The target is the TrpR-like protein YerC/YecD from the Microgenomates group.

Target sequence: MPKMSSQKLQSVFEEELHRSFFQVIADLSTVKESRVFLEDFLGRGEMDMLTKRLAIAAFLNDGKNYTEIGKILHVSSATIATVAEKTNAKGMKLALQKMKVDKWASSMSKKFLRMFAKPSPKSKK

Starting minibinder: DEDDDDEDDEEVEEFLKEREDQLKAYEKEFEEFLEENGMDAEEARDFARVAMRHLRKFGKRYYKAGGSNFLAAIKAFKAFLKRFIDRKLDALDQ

Predicted structure:
């Protein structure tokens, strides 16, 4: 059989690079592991950009306008517009759903378990 | 006393009966959250009812364990709740 073209080999290699990166992300199983990896892997500016892009998407989903978002996050309207173009993409909707569930689960967990606290039998109060 | 007998289970059940109104309020809050995230009203009500049975079991276990390790219990409870909700909501997007 003839060899694969150099363009085909490069495409396969690039797919493997992407797959490897996605696999590392998927295997980070805690917030602590994610923080350790991303803080070492990204520069300060890259981290700020990524976290702010996610926050912009969340604020847009909540109905905040560009002026309000810009004041909160200290970002330009051009940056907000770039995120707004992708807000309805399947991956962005998935991320926003995960954020909503996390916030709600945090609040509910605290309220629910607070009901079940009782004094320790080994200490005076 | 820290006995392992049925008296501990009876104490927990009485504890829950005293808080039934608050538990019902949390069930409704759960139902409303599910509706806001795409579940129809009947499905949300049924899912919230099932979920609350599991949450009561978790709360009973926490209460019987002394109820003093609150931060660790919050982490475990939150992880369970997130997994339970995410699995259902992801299925709605199929």

All structures and outcomes here are model predictions, plausible but untested by experiment.

## Design 1: G59N

The starting binder is our first template. G59N adds a polar side chain in its second helix, where Gly59 only grazes the target's Phe112 and Phe116. Our calculations indicate that the swap disfavors complex formation.

Asn59 rests against Phe116, but binder Leu23 loses Phe112, and binder Phe58 and Tyr62 lose the target's Leu113. The added bulk probably disturbs the surrounding hydrophobic packing.

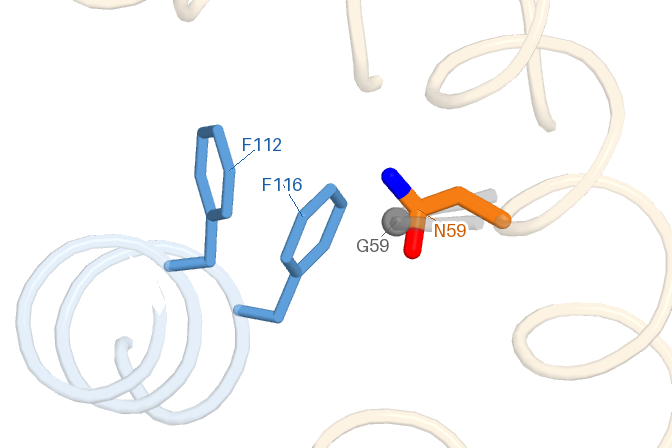
G59N beside target Phe112 and Phe116, with the old side chain gray, the new one orange and target residues blue. In every panel, a dashed line is a polar contact in that particular model; only those that persist from model to model count as bonds in the text.

## Design 2: Y63A

Y63A removes a helix 2 ring that lies against the target's Phe116 and Lys118. Predicted affinity after this swap is reduced.

Ala63 still touches Phe116 but no longer reaches Lys118. A methyl group likely covers too little of this surface.

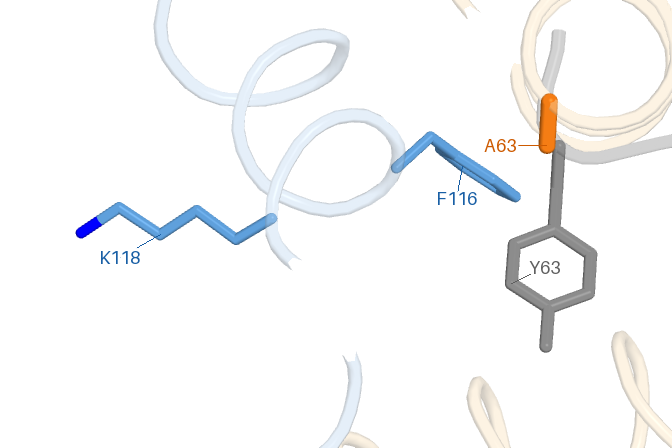
Y63A with target Phe116 and Lys118.

## Design 3: Y62F, I74T, D86Q

Y62F removes a hydroxyl from a helix 2 ring touching the target's Leu113, Phe116 and Ala117. In helix 3, I74T changes a contact with target Lys110, and D86Q replaces an acid paired with target Lys98. What these swaps produce is tighter predicted binding, and this becomes the template.

Phe62 keeps the same partners, Thr74 adds target Ser109, and Gln86 trades the salt bridge for a hydrogen bond to target Gln97. Phenylalanine may suit its nonpolar neighbors, and threonine the polar serine, but no single swap can take the credit.

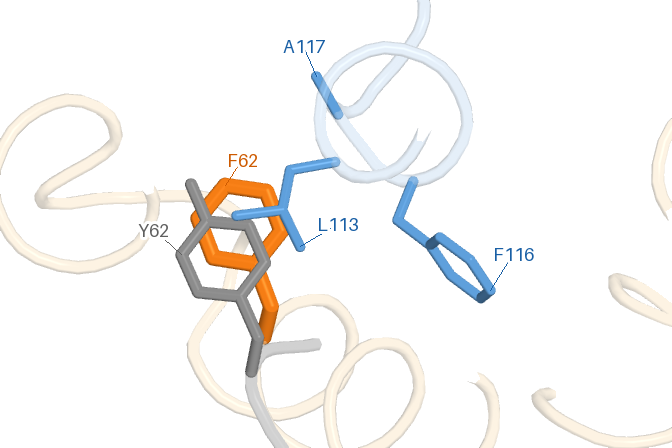
Y62F with target Leu113, Phe116 and Ala117.

## Design 4: F33I, L81V, Q86E

F33I removes a helix 1 ring touching target Lys100, Val101 and Trp104. In helix 3, L81V shortens a leucine against target Trp104, Ala105 and Met108, while Q86E puts a charge on the partner of target Gln97. Following these swaps, the binder is expected to bind less tightly.

Ile33 loses Val101, Val81 keeps only Trp104, and Glu86 drops the hydrogen bond without restoring the earlier salt bridge. Thinner packing and the missing bond could both contribute.

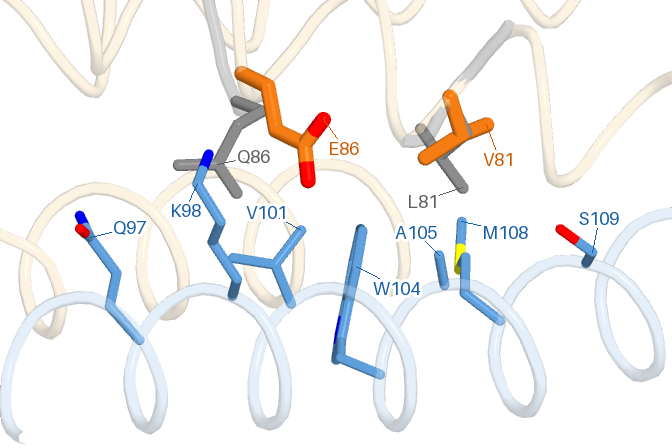
L81V and Q86E with target residues including Gln97, Trp104, Ala105 and Met108.

## Design 5: G66D, K78Y, Q94D

K78Y replaces a helix 3 lysine that forms a salt bridge with target Asp102 and touches Ala105 and Ser106. G66D and Q94D add acids at loop positions with little or no target contact. After these swaps, the binder shows a computed loss in affinity relative to the template.

Neither aspartate finds a steady partner. Tyr78 hydrogen-bonds to Asp102, which may be a poor substitute for a charge pair, though the loop changes could matter too.

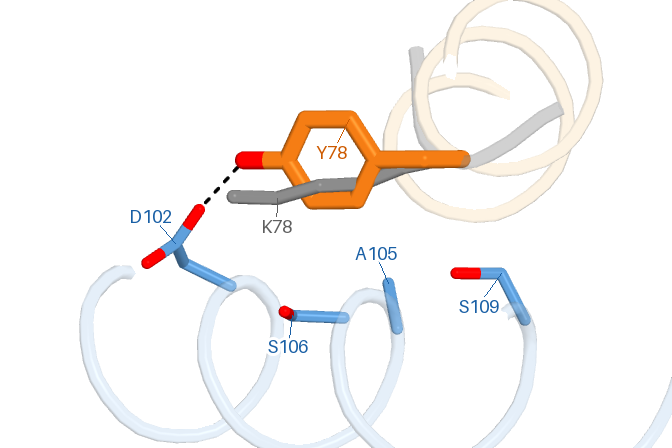
K78Y with target Asp102, Ala105, Ser106 and Ser109.

## Design 6: L16A

L16A trims a helix 1 leucine resting on the target's Phe116. Of the template and the variant, the better predicted binder is the template.

Ala16 keeps the contact, but packing shifts elsewhere, with binder Leu81 losing target Met108. Leucine's larger surface probably supports the Phe116 ring better.

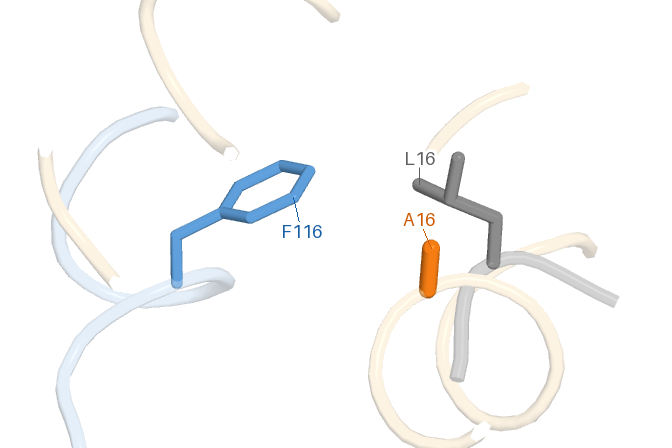
L16A with target Phe116.

## Design 7: F70E

F70E puts an acid in helix 3, where Phe70 lies against target Leu113 and Arg114. Our calculations indicate that the swap is roughly neutral for complex formation, so the template stays.

Glu70 only brushes Arg114, while binder Tyr63 picks up target Lys118. The ring's contacts seem to be dispensable.

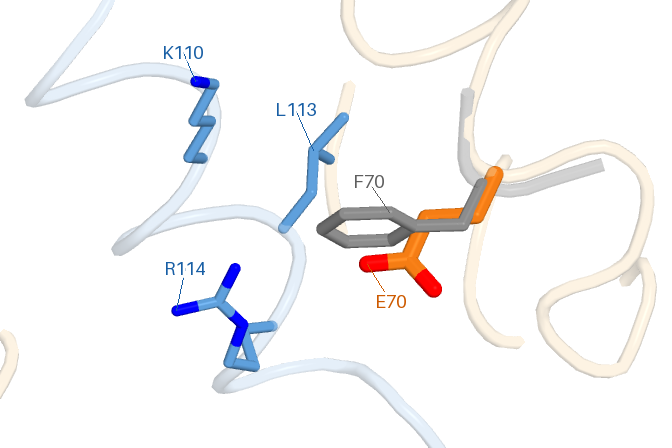
F70E with target Lys110, Leu113 and Arg114.

## Design 8: F77L

F77L shrinks a helix 3 side chain touching target Ser109, Phe112 and Leu113. Predicted affinity improves, and the swap joins the template.

Leu77 keeps Ser109 and Leu113 but gives up Phe112. Binder Tyr26 gains a hydrogen bond to the backbone of target Lys111, binder Phe70 reaches target Lys110, and binder Leu81 trades target Trp104 for Ser109. A smaller, still hydrophobic residue may let the helices settle together more comfortably.

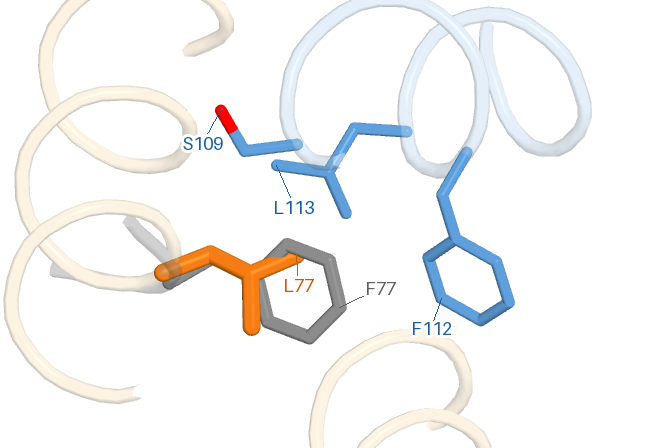
F77L with target Ser109, Phe112 and Leu113.

## Design 9: L55M

L55M lengthens a helix 2 side chain that meets target Phe112. What it produces in the model is essentially unaltered binding, and it is not kept.

Met55 adds target Met108, but the new hydrogen bond from binder Tyr26 disappears, as does binder Phe58's contact with target Leu113. The gain and losses may cancel.

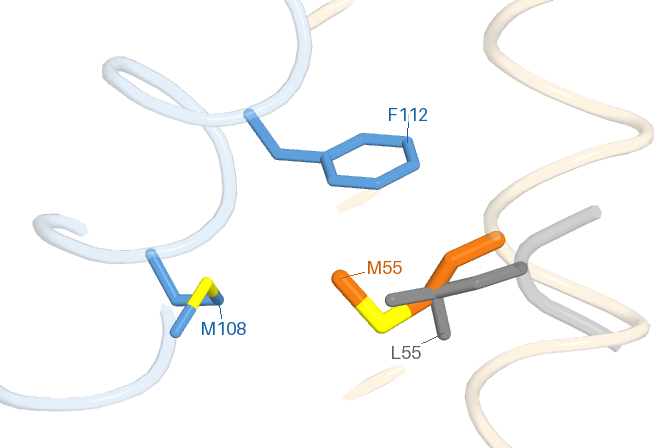
L55M with target Met108 and Phe112.

## Design 10: R19N, N37Q, F70E

In helix 1, R19N shortens a residue lying on target Met115, and N37Q extends one skimming target Gln97 and Lys100. F70E removes the ring now touching target Lys110, Leu113 and Arg114. Following these swaps, the binder is predicted to bind about as tightly as the template, which stays.

All three new residues make only glancing contact, suggesting that these positions contribute little.

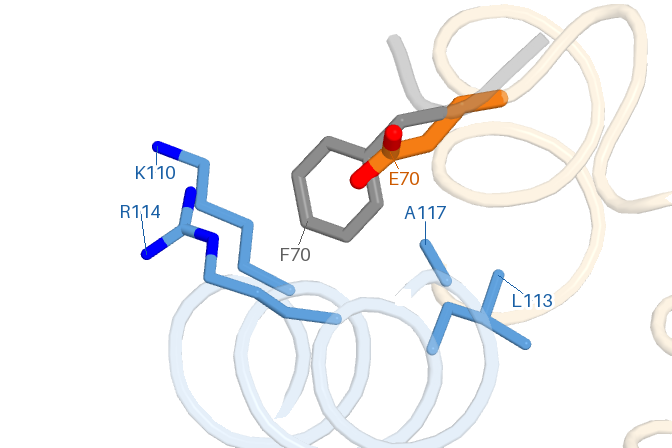
F70E with target Lys110, Leu113, Arg114 and Ala117.

## Design 11: F33Y, F70D, K78Q

F33Y adds a hydroxyl beside target Lys100, Val101 and Trp104. F70D removes the ring beside target Leu113, and K78Q neutralizes the partner of target Asp102. After these swaps, the binder shows a predicted drop in affinity.

Tyr33 keeps only Trp104, Asp70 has no lasting contact, and Gln78 hydrogen-bonds to Asp102 in place of the salt bridge. Since position 70 tolerates another acid, the swaps at 33 and 78 are the likelier causes.

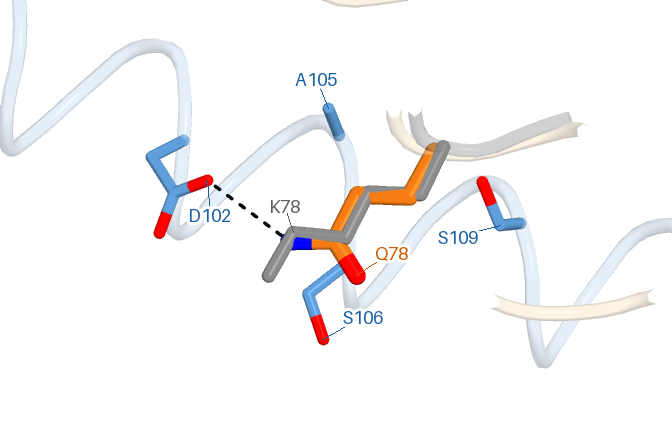
K78Q with target Asp102, Ala105, Ser106 and Ser109.

## Design 12: G59L

G59L puts a hydrophobic side chain where glycine grazes target Phe112 and Phe116. Between this variant and the template, the model favors the template.

Leu59 touches both rings, but binder Tyr26 loses its hydrogen bond, and binder Phe70 and Thr74 each lose a partner. With asparagine also disfavored here, the problem looks like size: a side chain may wedge the surfaces apart.

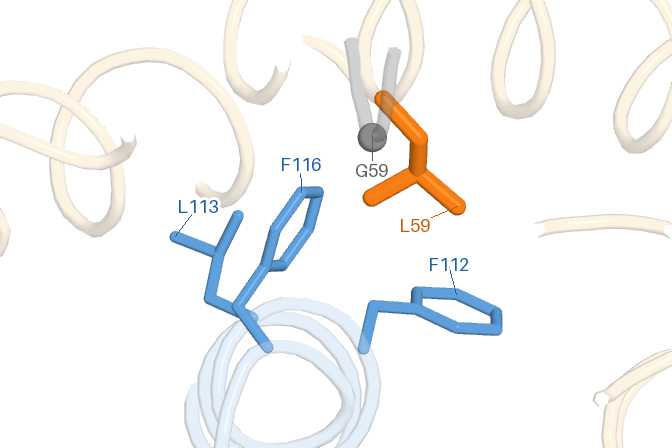
G59L with target Phe112, Leu113 and Phe116.

## Design 13: F70Y

F70Y adds a hydroxyl to the ring against target Lys110, Leu113 and Arg114. Our calculations indicate little effect on complex formation, and the template keeps Phe70.

Tyr70 retains the packing and hydrogen-bonds to Arg114 and the Lys110 backbone. These bonds may merely replace ones to water.

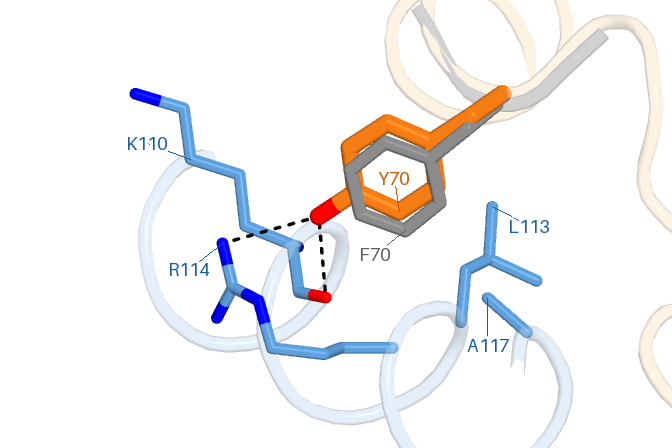
F70Y with target Lys110, Leu113, Arg114 and Ala117.

## Design 14: F30Y, F33M, Y63G

F30Y and F33M alter two helix 1 rings touching target Trp104, while Y63G strips away a side chain resting on target Phe116. Computed affinity after these swaps is lower.

Tyr30 and Met33 keep Trp104, but Met33 misses target Lys100 and Val101, and Gly63 scarcely reaches Phe116. Given the Y63A result, losing that ring probably contributes, and glycine may also loosen the helix.

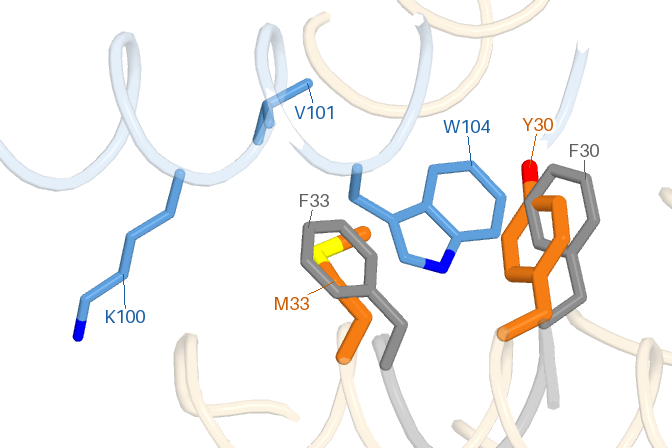
F33M and F30Y with target Lys100, Val101 and Trp104.

## Design 15: E29Y, G59Y, T74S

E29Y replaces a helix 1 acid that touches target Met108 and pairs with Lys111. G59Y adds a ring near target Phe112 and Phe116, and T74S trims a residue against target Ser109 and Lys110. What these swaps produce is weaker modelled binding.

Tyr29 keeps both neighbors without the salt bridge, Tyr59 meets both rings, and Ser74 makes only faint contact. Earlier designs make bulk at 59 a suspect, though all three swaps could contribute.

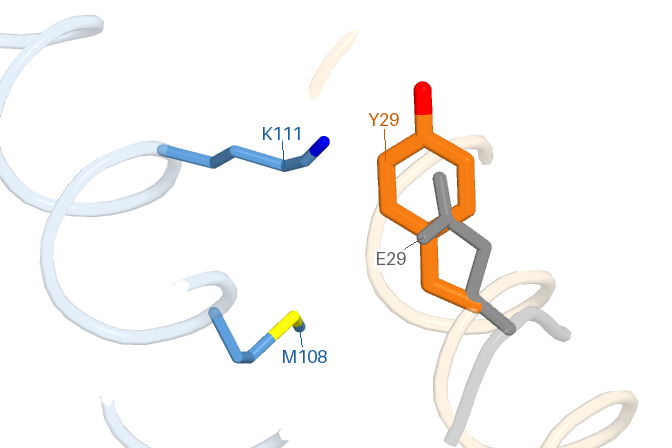
E29Y with target Met108 and Lys111.

## Design 16: F62V

F62V replaces the helix 2 ring now touching target Leu113 and Phe116. Following this swap, the binder is expected to bind about as tightly as the template, so Phe62 stays.

Val62 keeps both contacts and adds target Ala117, while binder Phe58 and Phe70 each lose a partner. A smaller hydrophobic residue appears sufficient here.

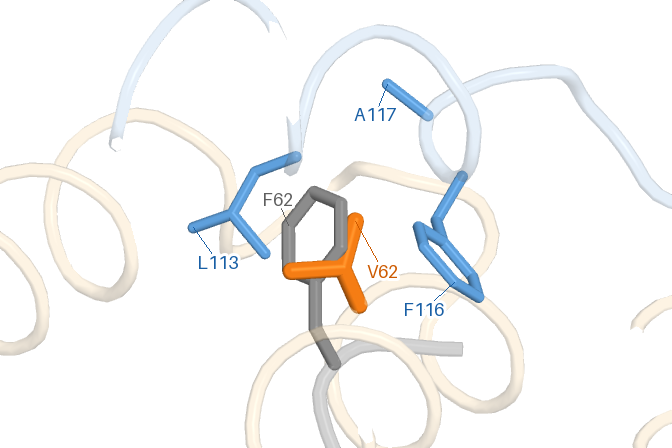
F62V with target Leu113, Phe116 and Ala117.

## What this target wants

The best design carries Y62F, I74T, F77L and D86Q. It is predicted to bind better than the start, with moderate confidence in its modelled interface.

Final sequence: DEDDDDEDDEEVEEFLKEREDQLKAYEKEFEEFLEENGMDAEEARDFARVAMRHLRKFGKRFYKAGGSNFLAATKALKAFLKRFIQRKLDALDQ

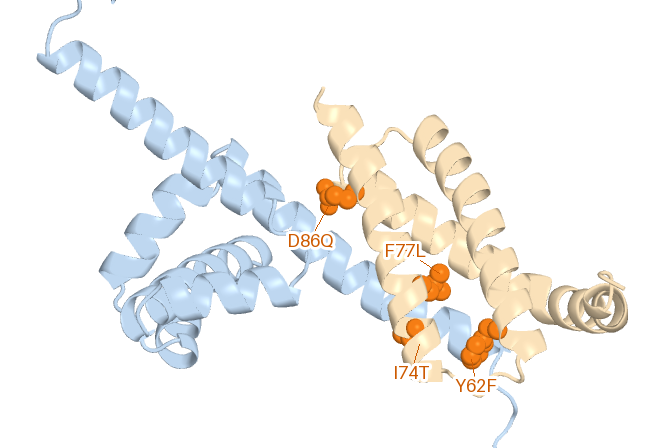
The final complex, with the target pale blue, the binder pale orange and side chains that differ from the start as orange spheres.

The predictions favor a hydrophobic cradle around the target helix bearing Trp104, Met108, Phe112, Leu113, Met115 and Phe116. On the binder, Leu16 and Tyr63 supply bulk against target Phe116, and alanine is disfavored at both. Binder Leu23 and Tyr26 line the middle of the site but are untested. Fit seems to count for more than size: position 77 prefers leucine to phenylalanine, and 59 does best as glycine.

Evidence from combined swaps is less direct. It supports keeping binder Phe33 and Leu81 for packing, Thr74 and Gln86 beside polar target residues, and Glu29 and Lys78 opposite the target's Lys111 and Asp102. Binder positions 55 and 62 accept the other hydrophobic residues tried, and 70 accepts an aromatic ring or glutamate. The models argue against crowding position 59, trimming Leu16 or Tyr63, and assuming that an extra contact means tighter binding.